The target is a thioesterase domain-containing protein from bacteria.

Target sequence: MAEFRFSIPLETRYGDLDPQWHLNNARFLTFFEHARMAYLVHLGLWDGKDFFKLGLIVADVHVSYLAPVEIFHKCRVDLRVARLGNKSMTFEYRLVDEDDGTLYATAETVMVSYDYYTRKSIPIPAEWREKIKAFEGLSD

Starting binder sequence: SNVEEKTVRRPAPFNPERIERIVAEVAAELRARLDGPTPLEYTFRQLHGDPDSPFEITVRVERVN

Computed backbone of the complex, before any changes:
Amino acid sequence: MAEFRFSIPLETRYGDLDPQWHLNNARFLTFFEHARMAYLVHLGLWDGKDFFKLGLIVADVHVSYLAPVEIFHKCRVDLRVARLGNKSMTFEYRLVDEDDGTLYATAETVMVSYDYYTRKSIPIPAEWREKIKAFEGLSD
Amino acid sequence: SNVEEKTVRRPAPFNPERIERIVAEVAAELRARLDGPTPLEYTFRQLHGDPDSPFEITVRVERVN
Repeated sequence: MAEFRFSIPLETRYGDLDPQWHLNNARFLTFFEHARMAYLVHLGLWDGKDFFKLGLIVADVHVSYLAPVEIFHKCRVDLRVARLGNKSMTFEYRLVDEDDGTLYATAETVMVSYDYYTRKSIPIPAEWREKIKAFEGLSD
Repeated sequence: SNVEEKTVRRPAPFNPERIERIVAEVAAELRARLDGPTPLEYTFRQLHGDPDSPFEITVRVERVN
């Protein structure tokens, strides 16, 4: 069972959903991006302002949409870092209804540490690796 | 099973916000071509690792049983 130690609340709004709900499924990626940013702020790895210091690019995205999200529902994104490679980290997410516990979606993104000034992938900075390992309980 | 896939090309510069928006737009387009409810799998792949060059993004939407 996946163990999530970080969550952010979300409330779906009319503009987040297509009337057919299927076309707005892509907005789940935006929800997950927001959660990822909040995670990094929470760990003190990003100041919430300078996007060039954020230092990540998306290498792979895998999303499973399990149930349609209804308008005005209160939801939660749970997220964790499941694995750390040399330059990459794998984030896992789930979107859950806060009222009835429905699992709307799960996702996995592989993010690569990236220096926007030199425009190269880089090894995960030591501070990032240390804080993420400590928070997630990952072993060396 | 039902599968839709599309590759798009975009000019540099690359940034993460543009990538997720492009993926969201393409995924919505592909989703509209599929029948029935979830679950669906979305896969995004960046075909080039060089953010200074035009890049390709392949989005795939597939029904999962």

All structures and binding effects described here are inferred by computation, not observed in experiments.

## Design 1: Y42W/Q46N

Set against the parent sequence, here the starting binder, the Y42W/Q46N variant is predicted to bind less well. Binder Y42 sits on a strand, making a backbone hydrogen bond with target V63 and resting against V63 and Y65. Binder Q46, on the same strand, only grazes target V58 and A59. The variant cannot be placed reliably, and neither mutation can be blamed alone.

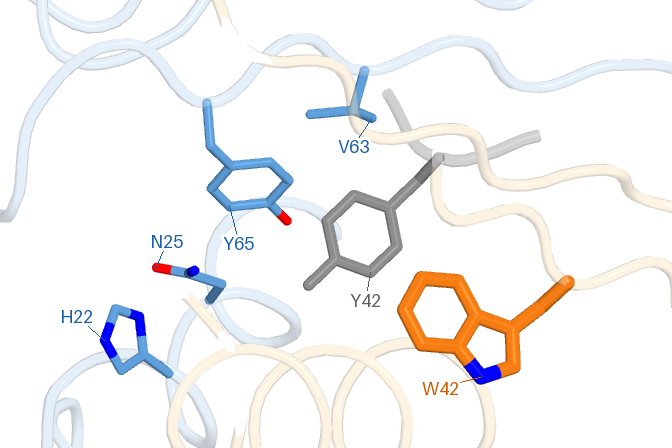
Y42W laid onto the parent's pose, with the old side chain gray, the new one orange, and target H22, N25, V63 and Y65 blue. Each close-up shows one of several predicted models, with close polar atoms joined by dashes; only those that persist from model to model count as bonds in the text.

## Design 2: A28E/Y42W

With A28E/Y42W, the binder is predicted to perform like the parent sequence. Binder A28, on the helix, has no consistent target contact. The tie suggests that the larger ring at 42 is not always costly, although the variant's pose is uncertain. Neither mutation is kept.

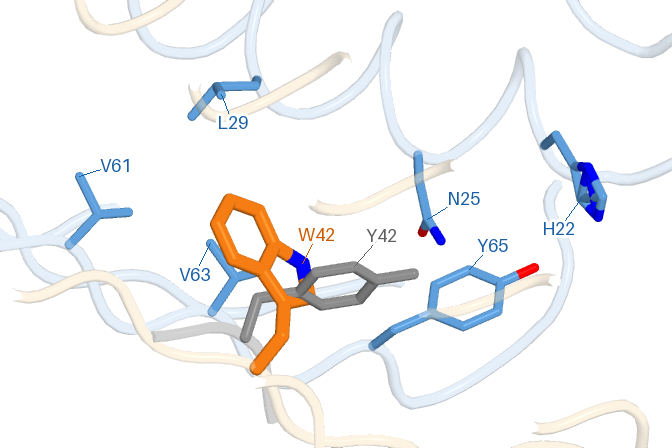
Y42W with target H22, N25, L29, V61, V63 and Y65.

## Design 3: R31K/R45E

Modeling suggests that, upon R31K/R45E, the binder loses affinity. In the parent, helix residue R31 skims target H22, L23 and N25, while strand residue R45 forms a salt bridge with target D60. Glutamate would put two negative charges together, a plausible cause, but there is no dependable new pose and R31K may contribute.

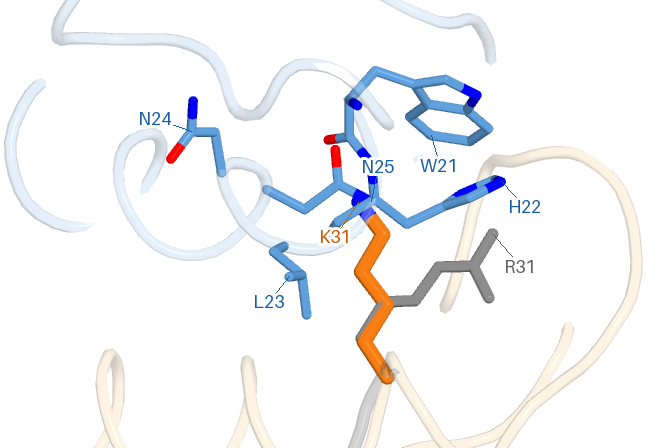
R31K laid onto the parent's pose, beside target residues W21 through N25.

## Design 4: P16A

Under P16A, predicted affinity goes up. Binder P16, in the helix, makes only glancing contact with target E33, L56, I57 and Y116. With alanine the binder shifts its pose, and A16 settles against target L29 and T30. Trading the rigid ring for a methyl group may let the helix seat better here. This variant becomes the parent sequence.

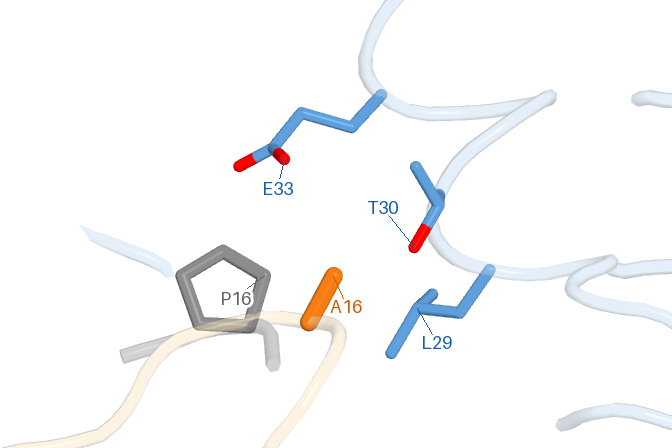
P16A with target L29, T30 and E33, the old binder laid onto the new pose.

## Design 5: F14Y/R45V

Carrying F14Y/R45V, the binder is expected to attach far less firmly. Its loop residue F14 lies against target V58, a nonpolar spot where tyrosine's hydroxyl might lack a partner. Binder R45 only brushes target A59 and D60 in the shifted parent, so a lost salt bridge is a doubtful explanation. The variant has no trustworthy pose, and the two effects cannot be separated.

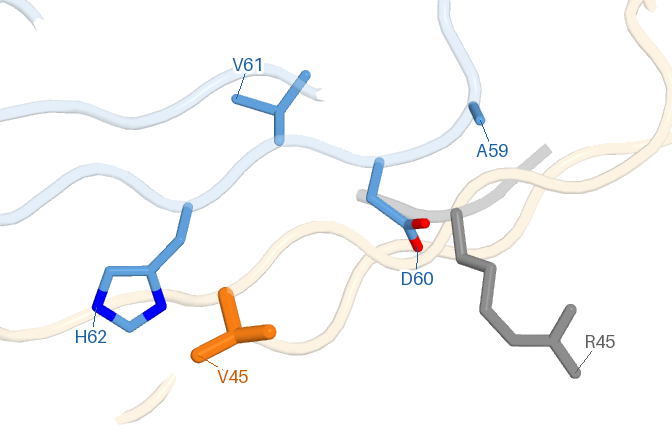
R45V laid onto the parent's pose, beside target A59, D60, V61 and H62.

## Design 6: T43P

Relative to the parent sequence, T43P is predicted to be highly detrimental to binding. Binder T43 leans on target H62 from the middle of the strand that pairs with the target. Proline lacks an amide hydrogen and restricts the backbone, so it probably distorts that strand, though the new pose is too uncertain to show this.

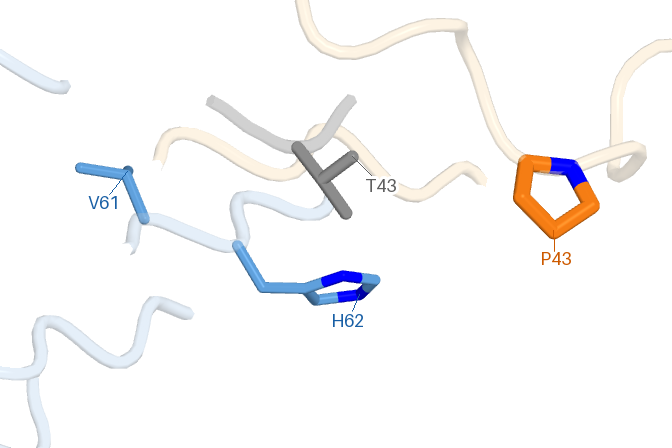
T43P laid onto the parent's pose, beside target V61 and H62.

## Design 7: A27S

Compared with the parent sequence, the A27S variant is about equal in predicted binding. Neither alanine nor serine at this binder helix position keeps contact with the target, so the added hydroxyl seems to have nothing to engage. Alanine stays.

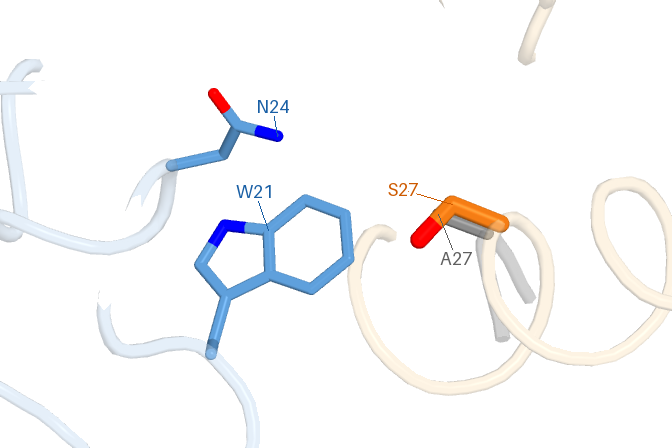
A27S with target W21 and N24.

## Design 8: Q46N/D50G

With Q46N/D50G, the binder is predicted to outperform the parent sequence by a wide margin. Like glutamine, binder N46 nestles against target A59 and shares a backbone hydrogen bond with it, but it adds a hydrogen bond to the backbone of target V58. The shorter side chain appears to hold its amide at a suitable distance.

In the binder's loop, D50 grazes target R119, whereas G50 grazes target I57 and Y114. Binder F14 also gains contact with target I57, and binder P51 with target Y116, perhaps helped by glycine's flexibility. This comparison cannot divide the credit, and the loss in design 1 suggests that the effect of Q46N depends on its company. Both mutations enter the parent sequence.

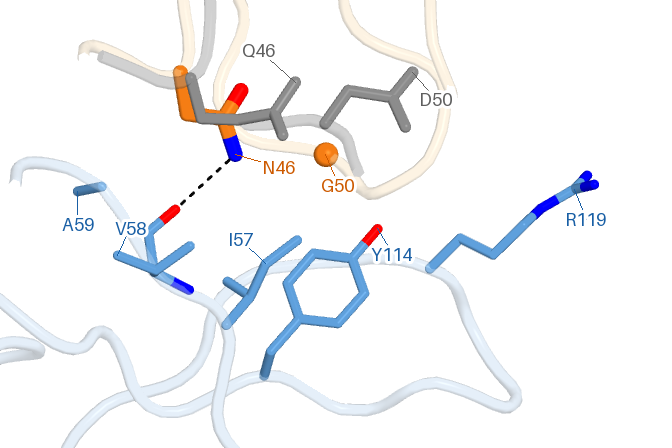
Q46N/D50G with target I57, V58, A59, Y114 and R119.

## Design 9: E41T

Modeling suggests that the binder retains its affinity upon E41T. Both glutamate and threonine at this strand position rest against target S64, so the negative charge appears dispensable. The parent sequence keeps E41.

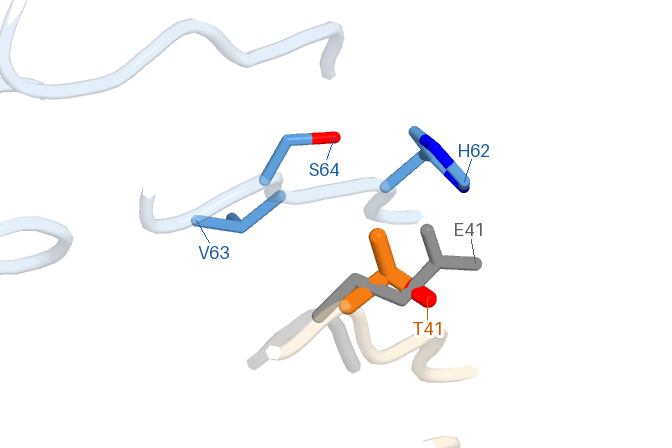
E41T with target H62, V63 and S64.

## Design 10: E41K/R45A

Under E41K/R45A, computed affinity drops sharply. Binder K41 still meets target S64, and binder A45, like the arginine, scarcely reaches target A59 and D60, so the contacts do not explain the loss. Every design that replaces R45 has fared worse, but always with a second mutation that could be responsible.

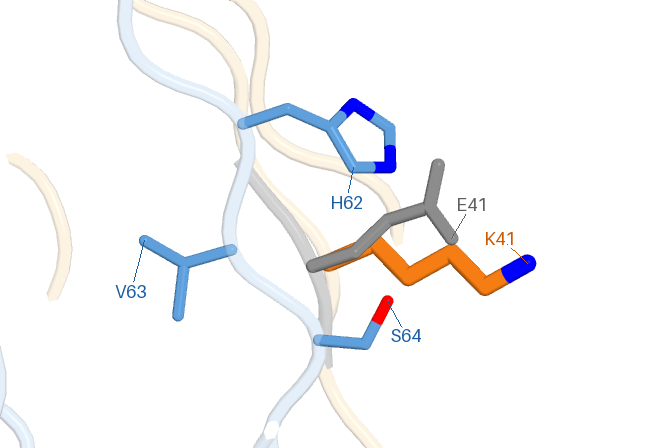
E41K with target H62, V63 and S64.

## Design 11: P39R

Carrying P39R, the binder is expected to attach more firmly. Both residues make only marginal contact with target Y65, and no new interaction accounts for the gain. One possibility is that removing proline lets this part of the binder's strand adopt a more regular shape. P39R joins the parent sequence.

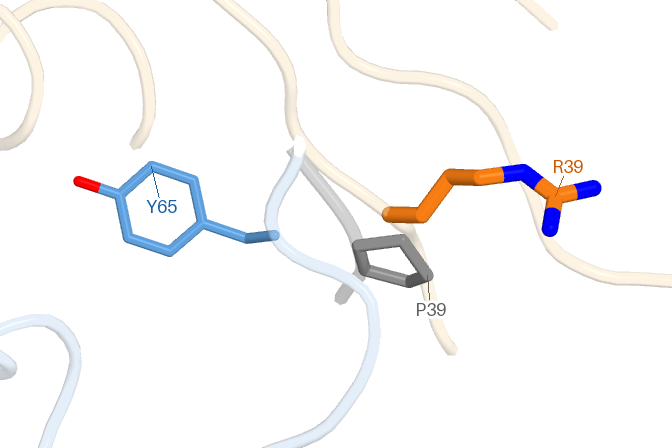
P39R with target Y65.

## Design 12: A16P/Y42F

Relative to the parent sequence, A16P/Y42F is predicted to be neutral for binding. The restored binder P16 keeps alanine's contact with target L29 and adds E33. Binder F42, lacking the hydroxyl, retains the backbone bond and packing with target V63 but exchanges target Y65 for the nonpolar L29 and V61. Since P16A helped earlier, the mutations may offset each other, or both may matter little in this background. Neither is kept.

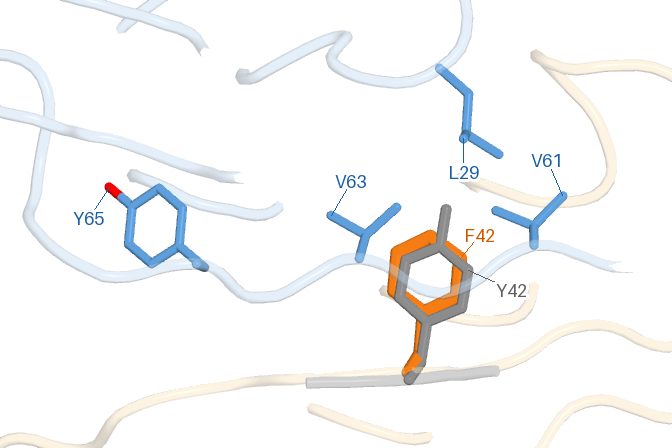
Y42F with target L29, V61, V63 and Y65.

## Design 13: E41D

Set against the parent sequence, the E41D variant shows much the same predicted binding. In this parent, E41 hydrogen-bonds to target H62 and lies against target S64. The shorter aspartate preserves both interactions, which fits the tie. E41 remains.

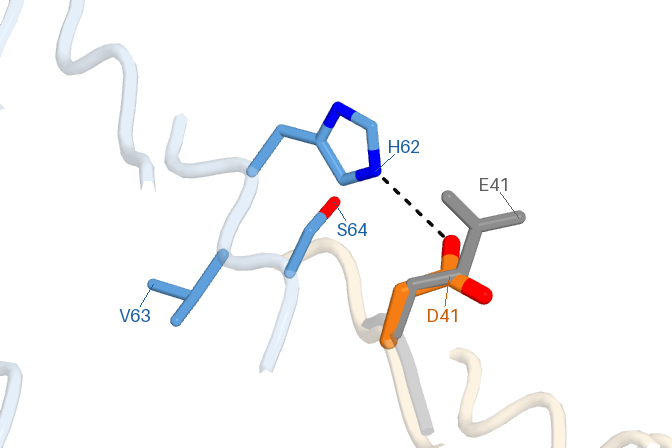
E41D with target H62, V63 and S64.

## Design 14: N46Q

With N46Q, the binder is predicted to fall far short of the parent sequence. Glutamine keeps the backbone pairing with target A59 but loses the packing there and the hydrogen bond to the backbone of target V58. Binder P51 also loses its contact with target Y116. Because G50 stays in place, this design isolates position 46: one extra methylene group is enough for a large loss.

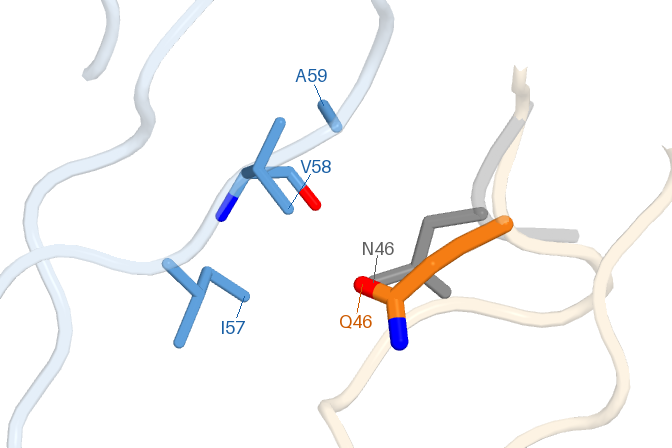
N46Q with target I57, V58 and A59.

## Design 15: N46R

Modeling suggests that, upon N46R, the binder loses much of its affinity. Arginine still hydrogen-bonds to the backbones of target V58 and A59, yet it no longer fits closely against A59, and binder P51 loses contact with target I57. The V58 bond alone therefore seems insufficient. Both longer residues give up the A59 packing and disturb P51, suggesting that asparagine's compactness matters.

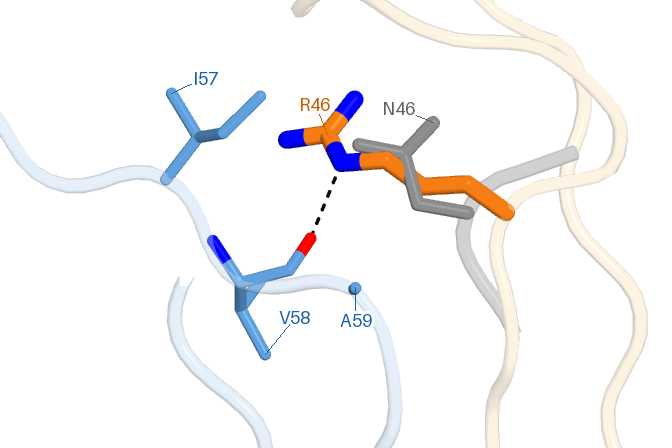
N46R with target I57, V58 and A59.

## Design 16: A24G

Under A24G, predicted affinity holds steady. This binder helix position only skims target N24 with either residue, so the methyl group appears to add little. The mutation is not kept.

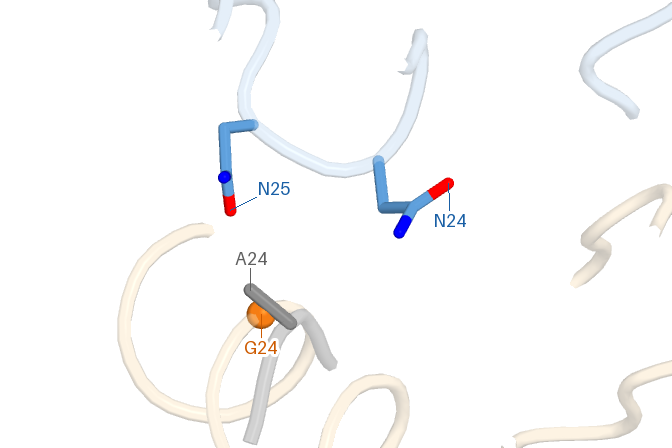
A24G with target N24 and N25.

## What this target wants from a binder

The best design overall is design 11, which carries P16A/P39R/Q46N/D50G. It is predicted to bind far better than the starting binder, and its interface is modeled with confidence.

Final binder sequence: SNVEEKTVRRPAPFNAERIERIVAEVAAELRARLDGPTRLEYTFRNLHGGPDSPFEITVRVERVN

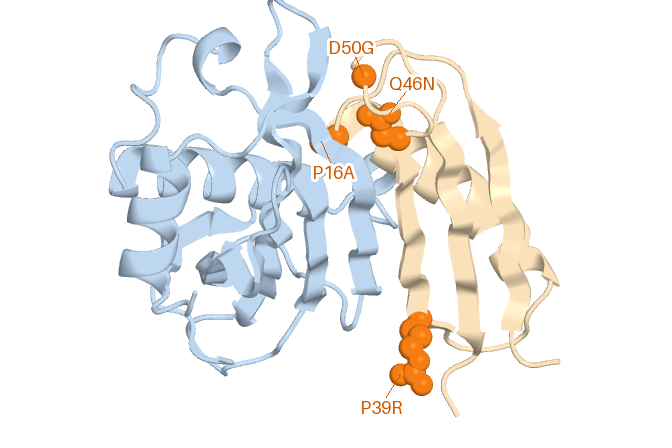
The final complex, with the target pale blue, the binder pale orange, and side chains that differ from the start as orange spheres.

The predictions favor a binder strand that pairs with the target's strand, with backbone hydrogen bonds from binder L40, Y42, F44 and N46 to target Y65, V63, V61 and A59, respectively. The clearest side-chain preference is asparagine at 46, a compact amide that both reaches the backbone of target V58 and fits against A59. Arginine is favored over proline at binder position 39, while 41 accepts glutamate, aspartate or threonine.

Nonpolar side chains supply much of the modeled packing. Binder Y42 covers target V63 and Y65, and binder F44 covers target V58, D60 and V61. From the binder's loops, F14 meets target I57 and V58, and P51, next to the flexible G50, meets target I57, Y114 and Y116. On the helix, binder I19 and the small A16 lie against target L29. Polar anchors come from binder E20, which hydrogen-bonds to target T30 and the backbones of F28 and L29, and binder D52, which forms a salt bridge with target R119. The roles of binder I19, E20, L40, F44, P51 and D52 rest on modeled contacts alone.

The predictions argue against proline at binder position 43 and against the longer glutamine or arginine at 46 in the final background. More tentatively, since these appear only in paired mutations, they disfavor F14Y, E41K and replacing R45.